Client: The target is the DUF4365 domain-containing protein from Xiamenvirus, possibly a single domain of it: MSSKVRESKLWSWLKQGGKAFKERLHMSRVENAVGSGMADVEGCMKSKDTGLGIQFWIELKCESRPARPDTKIKARFQPGQGPWHRRRRGSGGRTFVLLQVGAGGSARRYMLPGELIPSMQKGMTEKRLEELSIIPPVALHQEIIEAAVYYDLL

The starting design is an 82-residue minibinder: MKKIKLTKKGKREASKILLFIWMAIRKLQLDILSPEEVEILEGKIEALFRELEKFELTPEQEKNKEKLFERFKEVMEEIRRR

Here is the predicted structure of the unmutated complex.
């Protein structure tokens, strides 16, 4: 199964989780502007406290699990994606990478803020991803969305 | 003090607080914060643990809380070391 097919399935899974928030949440998959560096998912959730939208971006990535657990996973990003996340966060934006490792029932998901893209490109073991991920090892899809909304508000 | 009972809503609210504690601890671990920001976030984590005390927790949630508290202590010691 290709990386793009797995990313589309990851999007579908995440979109399903978004339904728990009903009309408070709007998410779209951004599929244009090749080379822009822009993240795959744009979302906005209405704050119950302020009534204002909390906007976020999620980069979807899927990588194969290495045969050995100590092999670093070098997540693949287009050249402009790291700089885009850095610039967006420098302006106060909320950007994240959702990395799925493996496929099917053995798939695990890790979430990091977008400024970690250079480190993810250099490579991380799955143990290191688990140690740094801002979501629990067995996160519900709504927890991923809540992480995107609330992580930078802490 | 009266605790919020193990209803569907109560369990969901407690799970959200546990998630916030998890994220805050990871934010400390990423070493992207100034010393002032670390101090502020440490205080927020302590407040989240206190807020969690208002809820009755499932055995699974209790176990998670204990793991998070131990991890919080470990991370703070790592930050303060030398």
């Amino acid at each position: 199964m290709s990386s793009k097919v797995r990313e589309s399935k990851l999007w579908s899974w995440l979109k399903q989780g978004g339904k728990a928030f009903k009309e408070r949440l709007h998410m779209s998959r951004v599929e244009n502007a090749v080379g822009s560096g822009m993240a795959d998912v744009e979302g906005c959730m209405k704050s119950k406290d302020t009534g204002l939208g909390i906007q976020f971006w999620i980069e979807l990535k899927c990588e194969s699990r290495p045969a050995r657990p100590d092999t670093k996973i070098k997540a693949r990003f287009q050249p402009g994606q790291g700089p885009w996340h850095r610039r967006r966060r420098g302006s106060g934006g909320r950007t994240f990478v959702l990395l799925q490792v493996g496929a099917g029932g053995s798939a695990r998901r890790y979430m990091l803020p977008g400024e970690l893209i250079p480190s993810m490109q250099k490579g991380m073991t799955e143990k290191r991803l688990e140690e740094l991920s801002i979501i629990p090892p067995v996160a519900l899809h709504q927890e991923i969305i809540e992480a995107a909304v609330y992580y930078d508000l802490l | 003090m009266k605790k919020i009972k193990l209803t569907k809503k109560g369990k969901r609210e407690a799970s959200k607080i546990l998630l916030f504690i998890w994220m805050a601890i990871r934010k400390l671990q990423l070493d992207i914060l100034s010393p002032e920001e670390v101090e502020i976030l440490e205080g927020k984590i302590e407040a989240l643990f206190r807020e969690l005390e208002k809820f009755e927790l499932t055995p699974e949630q209790e176990k998670n809380k204990e793991k998070l508290f131990e991890r919080f202590k470990e991370v703070m010691e790592e930050i303060r070391r030398r």

Consultant: Every structure and binding outcome I describe is a computational prediction, not a measurement.

Client: The first mutant is K16N. Lys16, in the binder's first helix, rests against the target's Tyr150. Which way does affinity move?

Consultant: Downward, as predicted. Asn16 only grazes target Glu146, and the binder's Phe20 and Arg26 also lose some contact. Asparagine is probably too short to replace the lysine stem lying against the tyrosine ring.

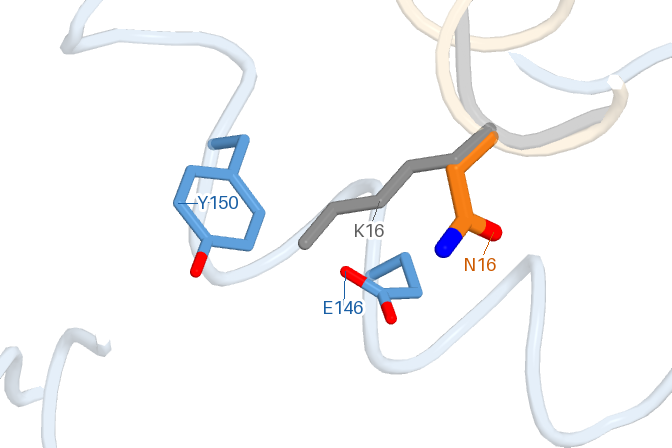
K16N beside target Glu146 and Tyr150, with the old side chain gray, the new one orange and target residues blue. Here and below, any dashes link polar atoms that lie close in one sampled model; the text goes by what most predictions agree on, which may be fewer bonds.

Client: Next come F20L, R26M and K27S together. Phe20 touches target Tyr150 and Leu154. Arg26 hydrogen-bonds to the target backbone at Glu130, Glu131 and Ser133, and Lys27 does so at Tyr151. Is affinity enhanced over the baseline, our best design so far?

Consultant: No, it is predicted to be greatly diminished, and the binder finds no reliable position on the target. Methionine cannot replace arginine's hydrogen bonds and serine lacks lysine's reach, but no single substitution can be blamed.

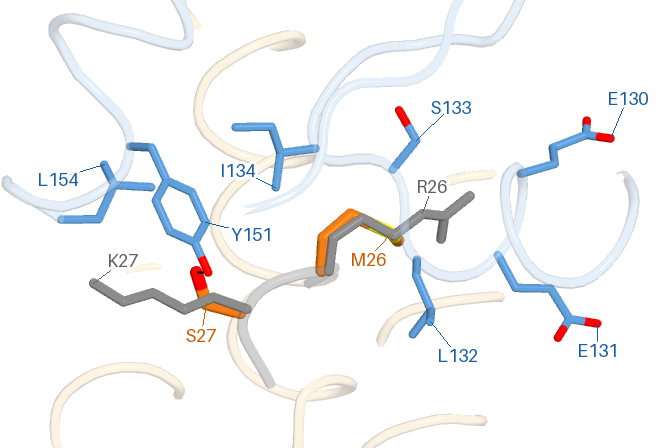
R26M and K27S with target Glu130 through Ile134, Tyr151 and Leu154.

Client: Ala47, in the binder's second helix, has no lasting contact with the target. Does A47G tighten or loosen binding?

Consultant: Seemingly neither, in the model. Gly47 also stays clear of the target, which probably explains the indifference. We keep alanine.

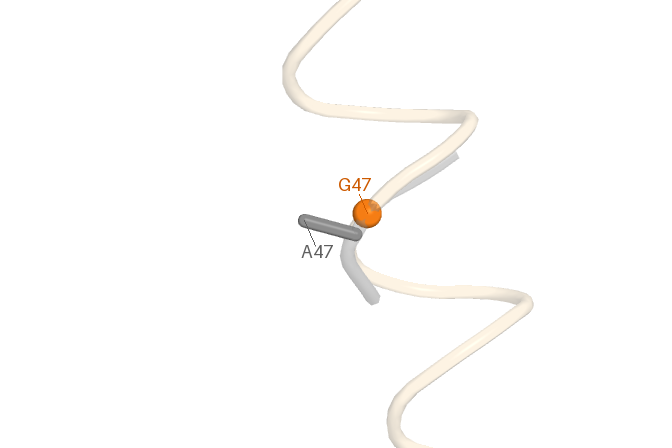
A47G, with no target residue near enough to be drawn.

Client: Now K16F, W22F and L30I. Lys16 meets target Tyr150. Trp22 covers the target loop from Ile134 to Pro137 and hydrogen-bonds to its backbone, while Leu30 touches target Pro113, Leu116 and Leu132. Beneficial, detrimental or neutral?

Consultant: Beneficial, by prediction, and all three enter the baseline. Phe16 lies against target Glu146, Phe22 covers Ile134, Ile135 and Pro136 without the hydrogen bonds, and Ile30 keeps Leu132. The contacts thin out overall, so they don't explain the gain, and this mutant alone cannot assign the credit.

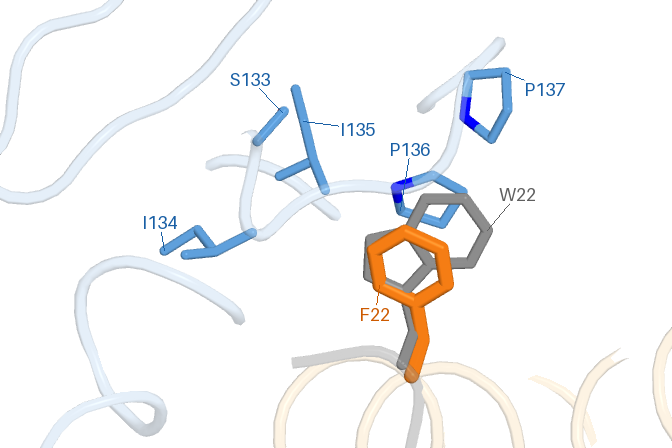
W22F against the target loop from Ser133 to Pro137.

Client: What about F22Q, R26E and K27L? Phe22 sits on that loop, Arg26 bonds to the target backbone just before it, and Lys27 leans on target Tyr151. Where does affinity go?

Consultant: Sharply downward in the prediction, with no dependable binding arrangement. Glutamine gives up the nonpolar ring, and glutamate brings negative charge to backbone carbonyls that want hydrogen-bond donors. Either could hurt, as could losing Lys27.

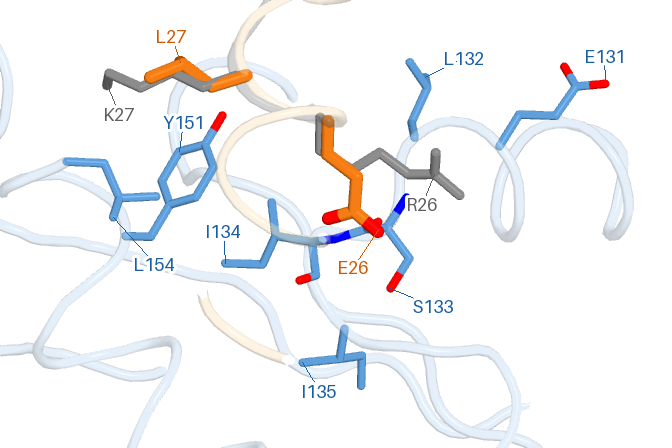
R26E and K27L laid onto the earlier design's pose, with target Glu131 through Ile135, Tyr151 and Leu154.

Client: Take I30M with L41I. Ile30 contacts target Leu132, and Leu41, in the second helix, contacts target Leu154. Does this mutant improve on the baseline?

Consultant: No, expected affinity is diminished. Met30 touches target Pro113 instead, Ile41 makes no consistent contact, and the binder's Arg26 leaves target Ile134. Both substitutions stay hydrophobic, so shape probably matters at one or both positions.

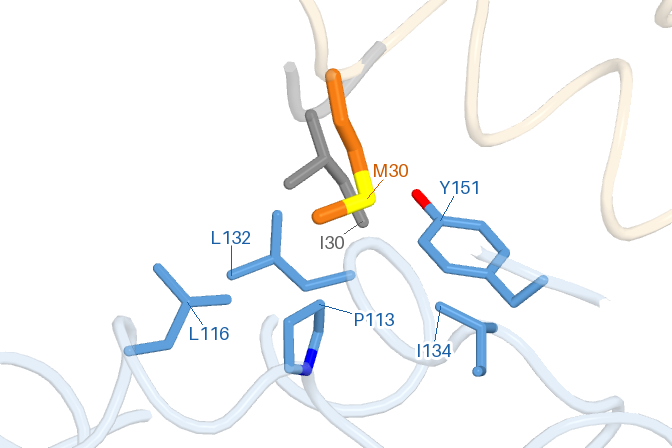
I30M among target Pro113, Leu116, Leu132, Ile134 and Tyr151.

Client: Ala24, in the first helix, just brushes target Leu154. Is binding tighter or looser with A24K?

Consultant: Looser, by the look of the prediction. Lys24 does settle against Leu154, but the binder's Arg26 no longer nestles against target Ser133 and Ile134. The longer side chain may nudge the helix away from a better fit.

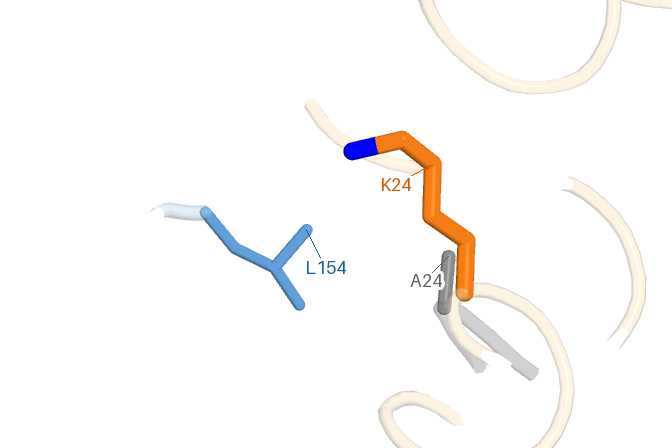
A24K next to target Leu154.

Client: I30L restores the original leucine where Ile30 touches target Leu132. How would you label it?

Consultant: Detrimental, as computed. Leu30 reaches target Pro113 and Leu116 as well as Leu132. The binder's Phe20, Gln29 and Lys44 gain contacts too, although Arg26 lies less closely against target Ser133. The contacts offer no clear reason for the decline. Still, this isolates a preference for isoleucine, suggesting that L30I contributed to the earlier gain.

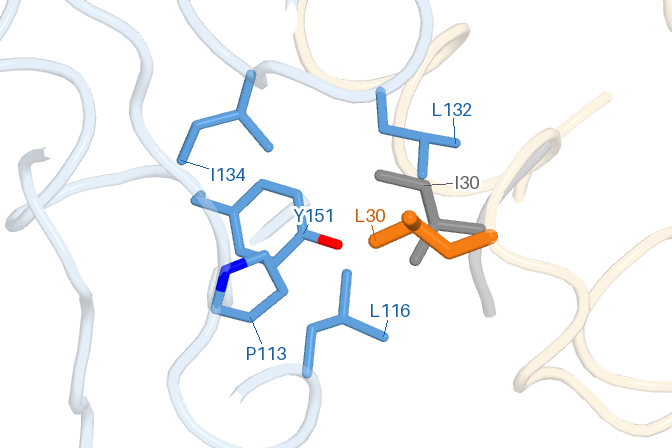
I30L among target Pro113, Leu116, Leu132, Ile134 and Tyr151.

Client: Next are R26K and D31E. Arg26 bonds to the target backbone at Glu130, Glu131 and Ser133. Asp31, in the loop after the first helix, lies near the like-charged target Glu115. Which direction does affinity take?

Consultant: Upward, the model says, and both join the baseline. Lys26 keeps backbone bonds to target Glu130 and Glu131 and rests on Ser133. Glu31 lies against target Tyr151 and hydrogen-bonds to it, though it now neighbors the negative Asp152. Lysine preserves a positive donor, and glutamate's extra reach may supply the gain, but their effects aren't separated.

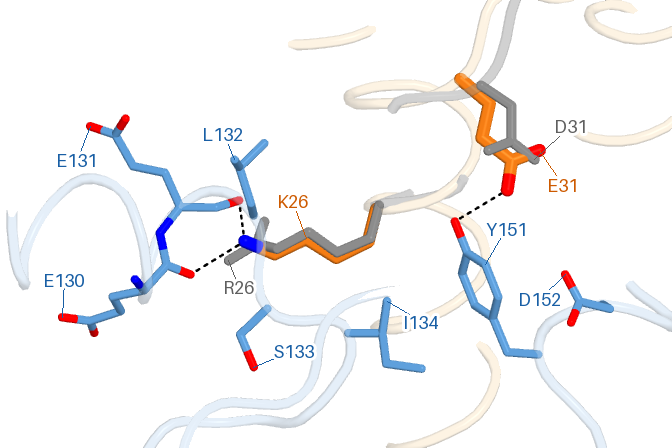
R26K and D31E with target Glu130 through Ile134, Tyr151 and Asp152.

Client: Consider L19F with F22W. Leu19, in the first helix, sits against target Pro136 and Glu143, and Phe22 against Ile134 through Pro136. Do the larger side chains enhance affinity?

Consultant: No, predicted affinity falls steeply. Phe19 adds target Glu146 and Ala147, but Trp22 lacks the Ile134 contact and the binder's Phe16 loses Glu146. Binder Glu31 also comes near the like-charged target Glu115. Enlarging side chains a helical turn apart may crowd the area around Pro136.

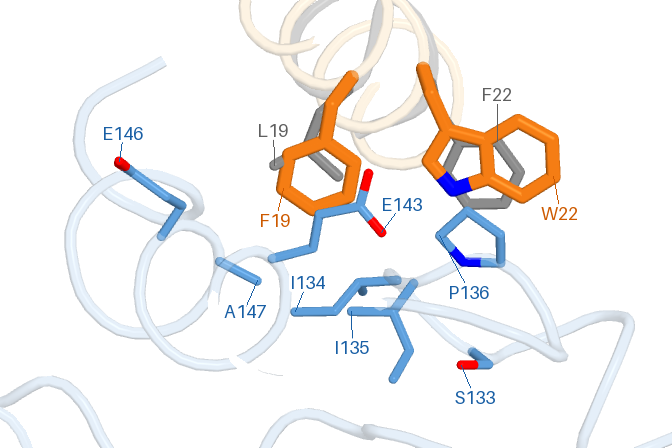
F22W and L19F with target Ser133 through Pro136, Glu143, Glu146 and Ala147.

Client: Now F20L alone, where Phe20 lies against target Tyr150. Does binding tighten or loosen?

Consultant: It appears to tighten in the prediction, so Leu20 is carried forward. It keeps Tyr150, and the binder's Phe16 and Met23 now reach that ring too. The smaller side chain probably lets its neighbors close in. This also points toward R26M or K27S as the trouble in the earlier mutant containing F20L.

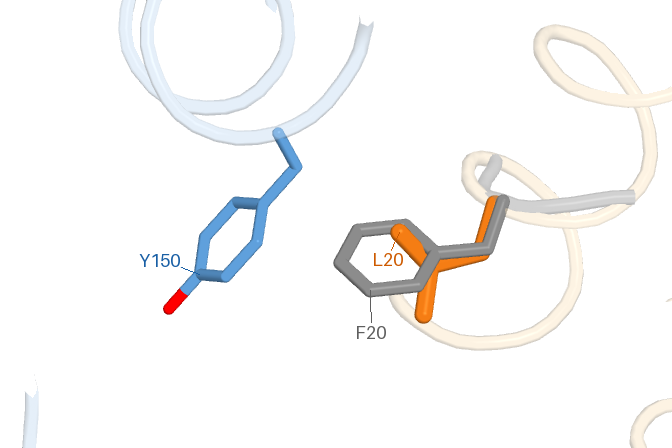
F20L beside target Tyr150.

Client: Then K5R, K8R and F22K. Lys5 and Lys8, near the binder's N-terminus, have no regular target contact, while Phe22 covers target Ile134 through Pro136. Is that beneficial, detrimental or neutral?

Consultant: Strongly detrimental, by prediction. Both arginines stay off the target. Lys22 touches Ile135 and Pro136 but not Ile134, and the binder's Lys26 loses its backbone bonds to target Glu130 and Ser133. A charge replacing the ring on this nonpolar patch is the likeliest cause, though it isn't isolated.

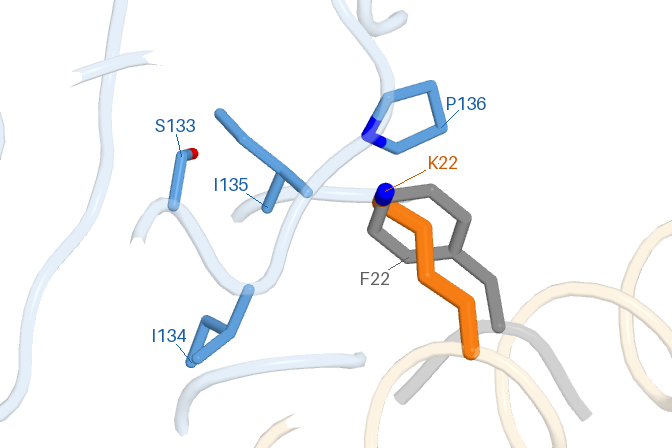
F22K against target Ser133 through Pro136.

Client: How does affinity shift with F22Y and K44R? Phe22 covers the same loop, and Lys44, in the second helix, skims target Leu153 and Leu154.

Consultant: Predicted affinity stays about where it is, and the baseline stands. Tyr22 keeps the ring's contacts and adds a hydrogen bond to the target's Ile135 backbone. Arg44 leans on target Leu154 and bonds to its backbone. Such bonds may merely replace bonds to water, bringing little net benefit.

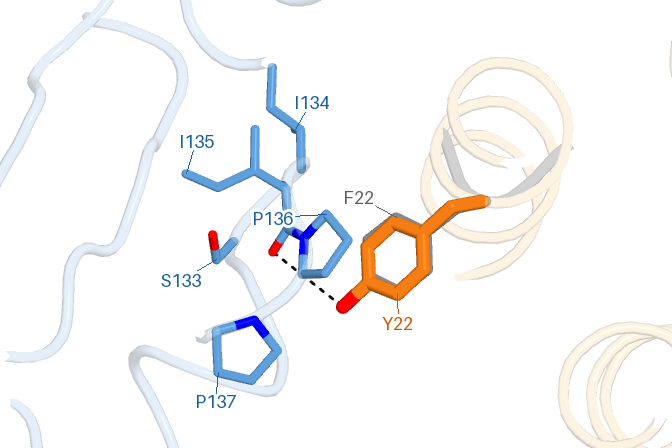
F22Y against target Ser133 through Pro137.

Client: Here are F16N, L19A and F22W. Phe16 contacts target Glu146 and Tyr150, Leu19 contacts Pro136 and Glu143, and Phe22 contacts Ile134 through Pro136. Is affinity any higher than the baseline's?

Consultant: No, it is modelled as far lower. Trp22 covers the loop and bonds to the target backbone at Ser133 and Ile134. But Asn16 hardly reaches Glu146, Ala19 loses its hold, and the binder's Met23 leaves Tyr150. Shrinking positions 16 and 19 probably strips away too much nonpolar contact, consistent with the K16N result.

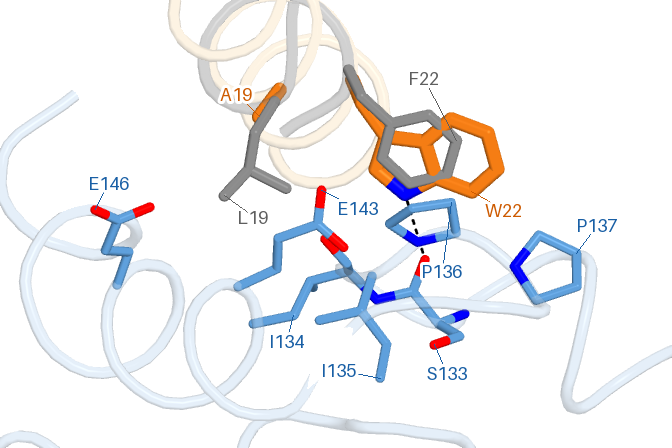
F22W and L19A with target Ser133 through Pro137, Glu143 and Glu146.

Client: Leu20 rests on target Tyr150. Would L20E tighten binding or loosen it?

Consultant: Loosen it, judging by the prediction. Glu20 leaves Tyr150 and only grazes target Leu154. The binder's Lys26 also loses its bond to target Ser133, and Ile30 its contact with target Pro113. A carboxylate seems a poor replacement for leucine against an aromatic ring.

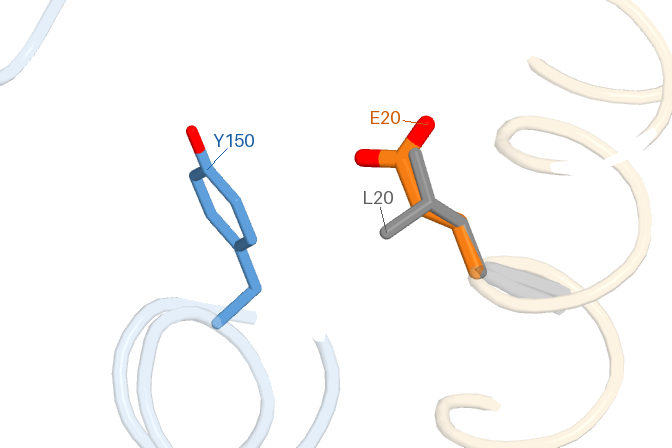
L20E near target Tyr150.

Client: Met23, in the first helix, fits among target Ala147, Tyr150, Tyr151 and Leu154. Which label suits M23W?

Consultant: Detrimental, and by a large predicted margin. Trp23 reaches target Ile134 and Glu146 and bonds to the Ile134 backbone. However, the binder's Phe16 loses Glu146, and Leu19 loses target Pro136 and Glu143. The rigid, bulky ring probably props the helix away where flexible methionine lets it settle.

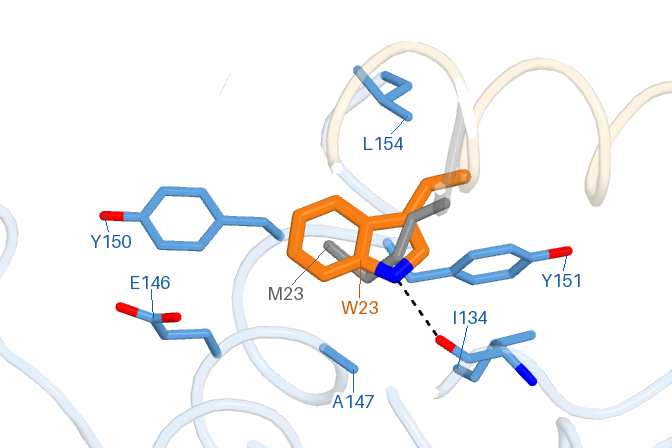
M23W among target Ile134, Glu146, Ala147, Tyr150, Tyr151 and Leu154.

Client: Which design is best overall?

Consultant: The one carrying K16F, F20L, W22F, R26K, L30I and D31E. It is predicted to bind far better than the starting design, with a confidently modelled interface.

Its sequence is: MKKIKLTKKGKREASFILLLIFMAIKKLQIEILSPEEVEILEGKIEALFRELEKFELTPEQEKNKEKLFERFKEVMEEIRRR

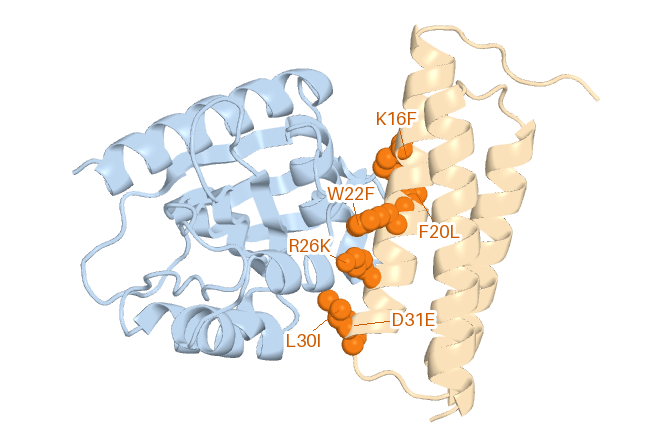
The whole final complex, with the target pale blue, the binder pale orange and side chains that differ from the start as orange spheres.

Client: So what does this target want from a binder?

Consultant: The predictions favor a helix with a closely fitted nonpolar face. Phe16, Leu20 and Met23 gather around target Tyr150, while Leu19 and Phe22 flank target Pro136. Position 22 seems to suit phenylalanine or tyrosine, and position 30 prefers isoleucine to leucine against target Leu132. The favored design also has a positive hydrogen-bond donor at 26 for the target backbone around Glu130 to Ser133, Lys27 and Glu31 at target Tyr151, and Leu41 at target Leu154, although these were only changed in combinations.

The predictions disfavor asparagine at 16, glutamate at 20, tryptophan at 23 and lysine at 24. Less certainly, they argue against resizing Leu19, losing the ring at 22 or removing the positive charges at 26 and 27. Extra contacts alone are not enough: the favored side chains appear to be those that leave their neighbors well seated on the target.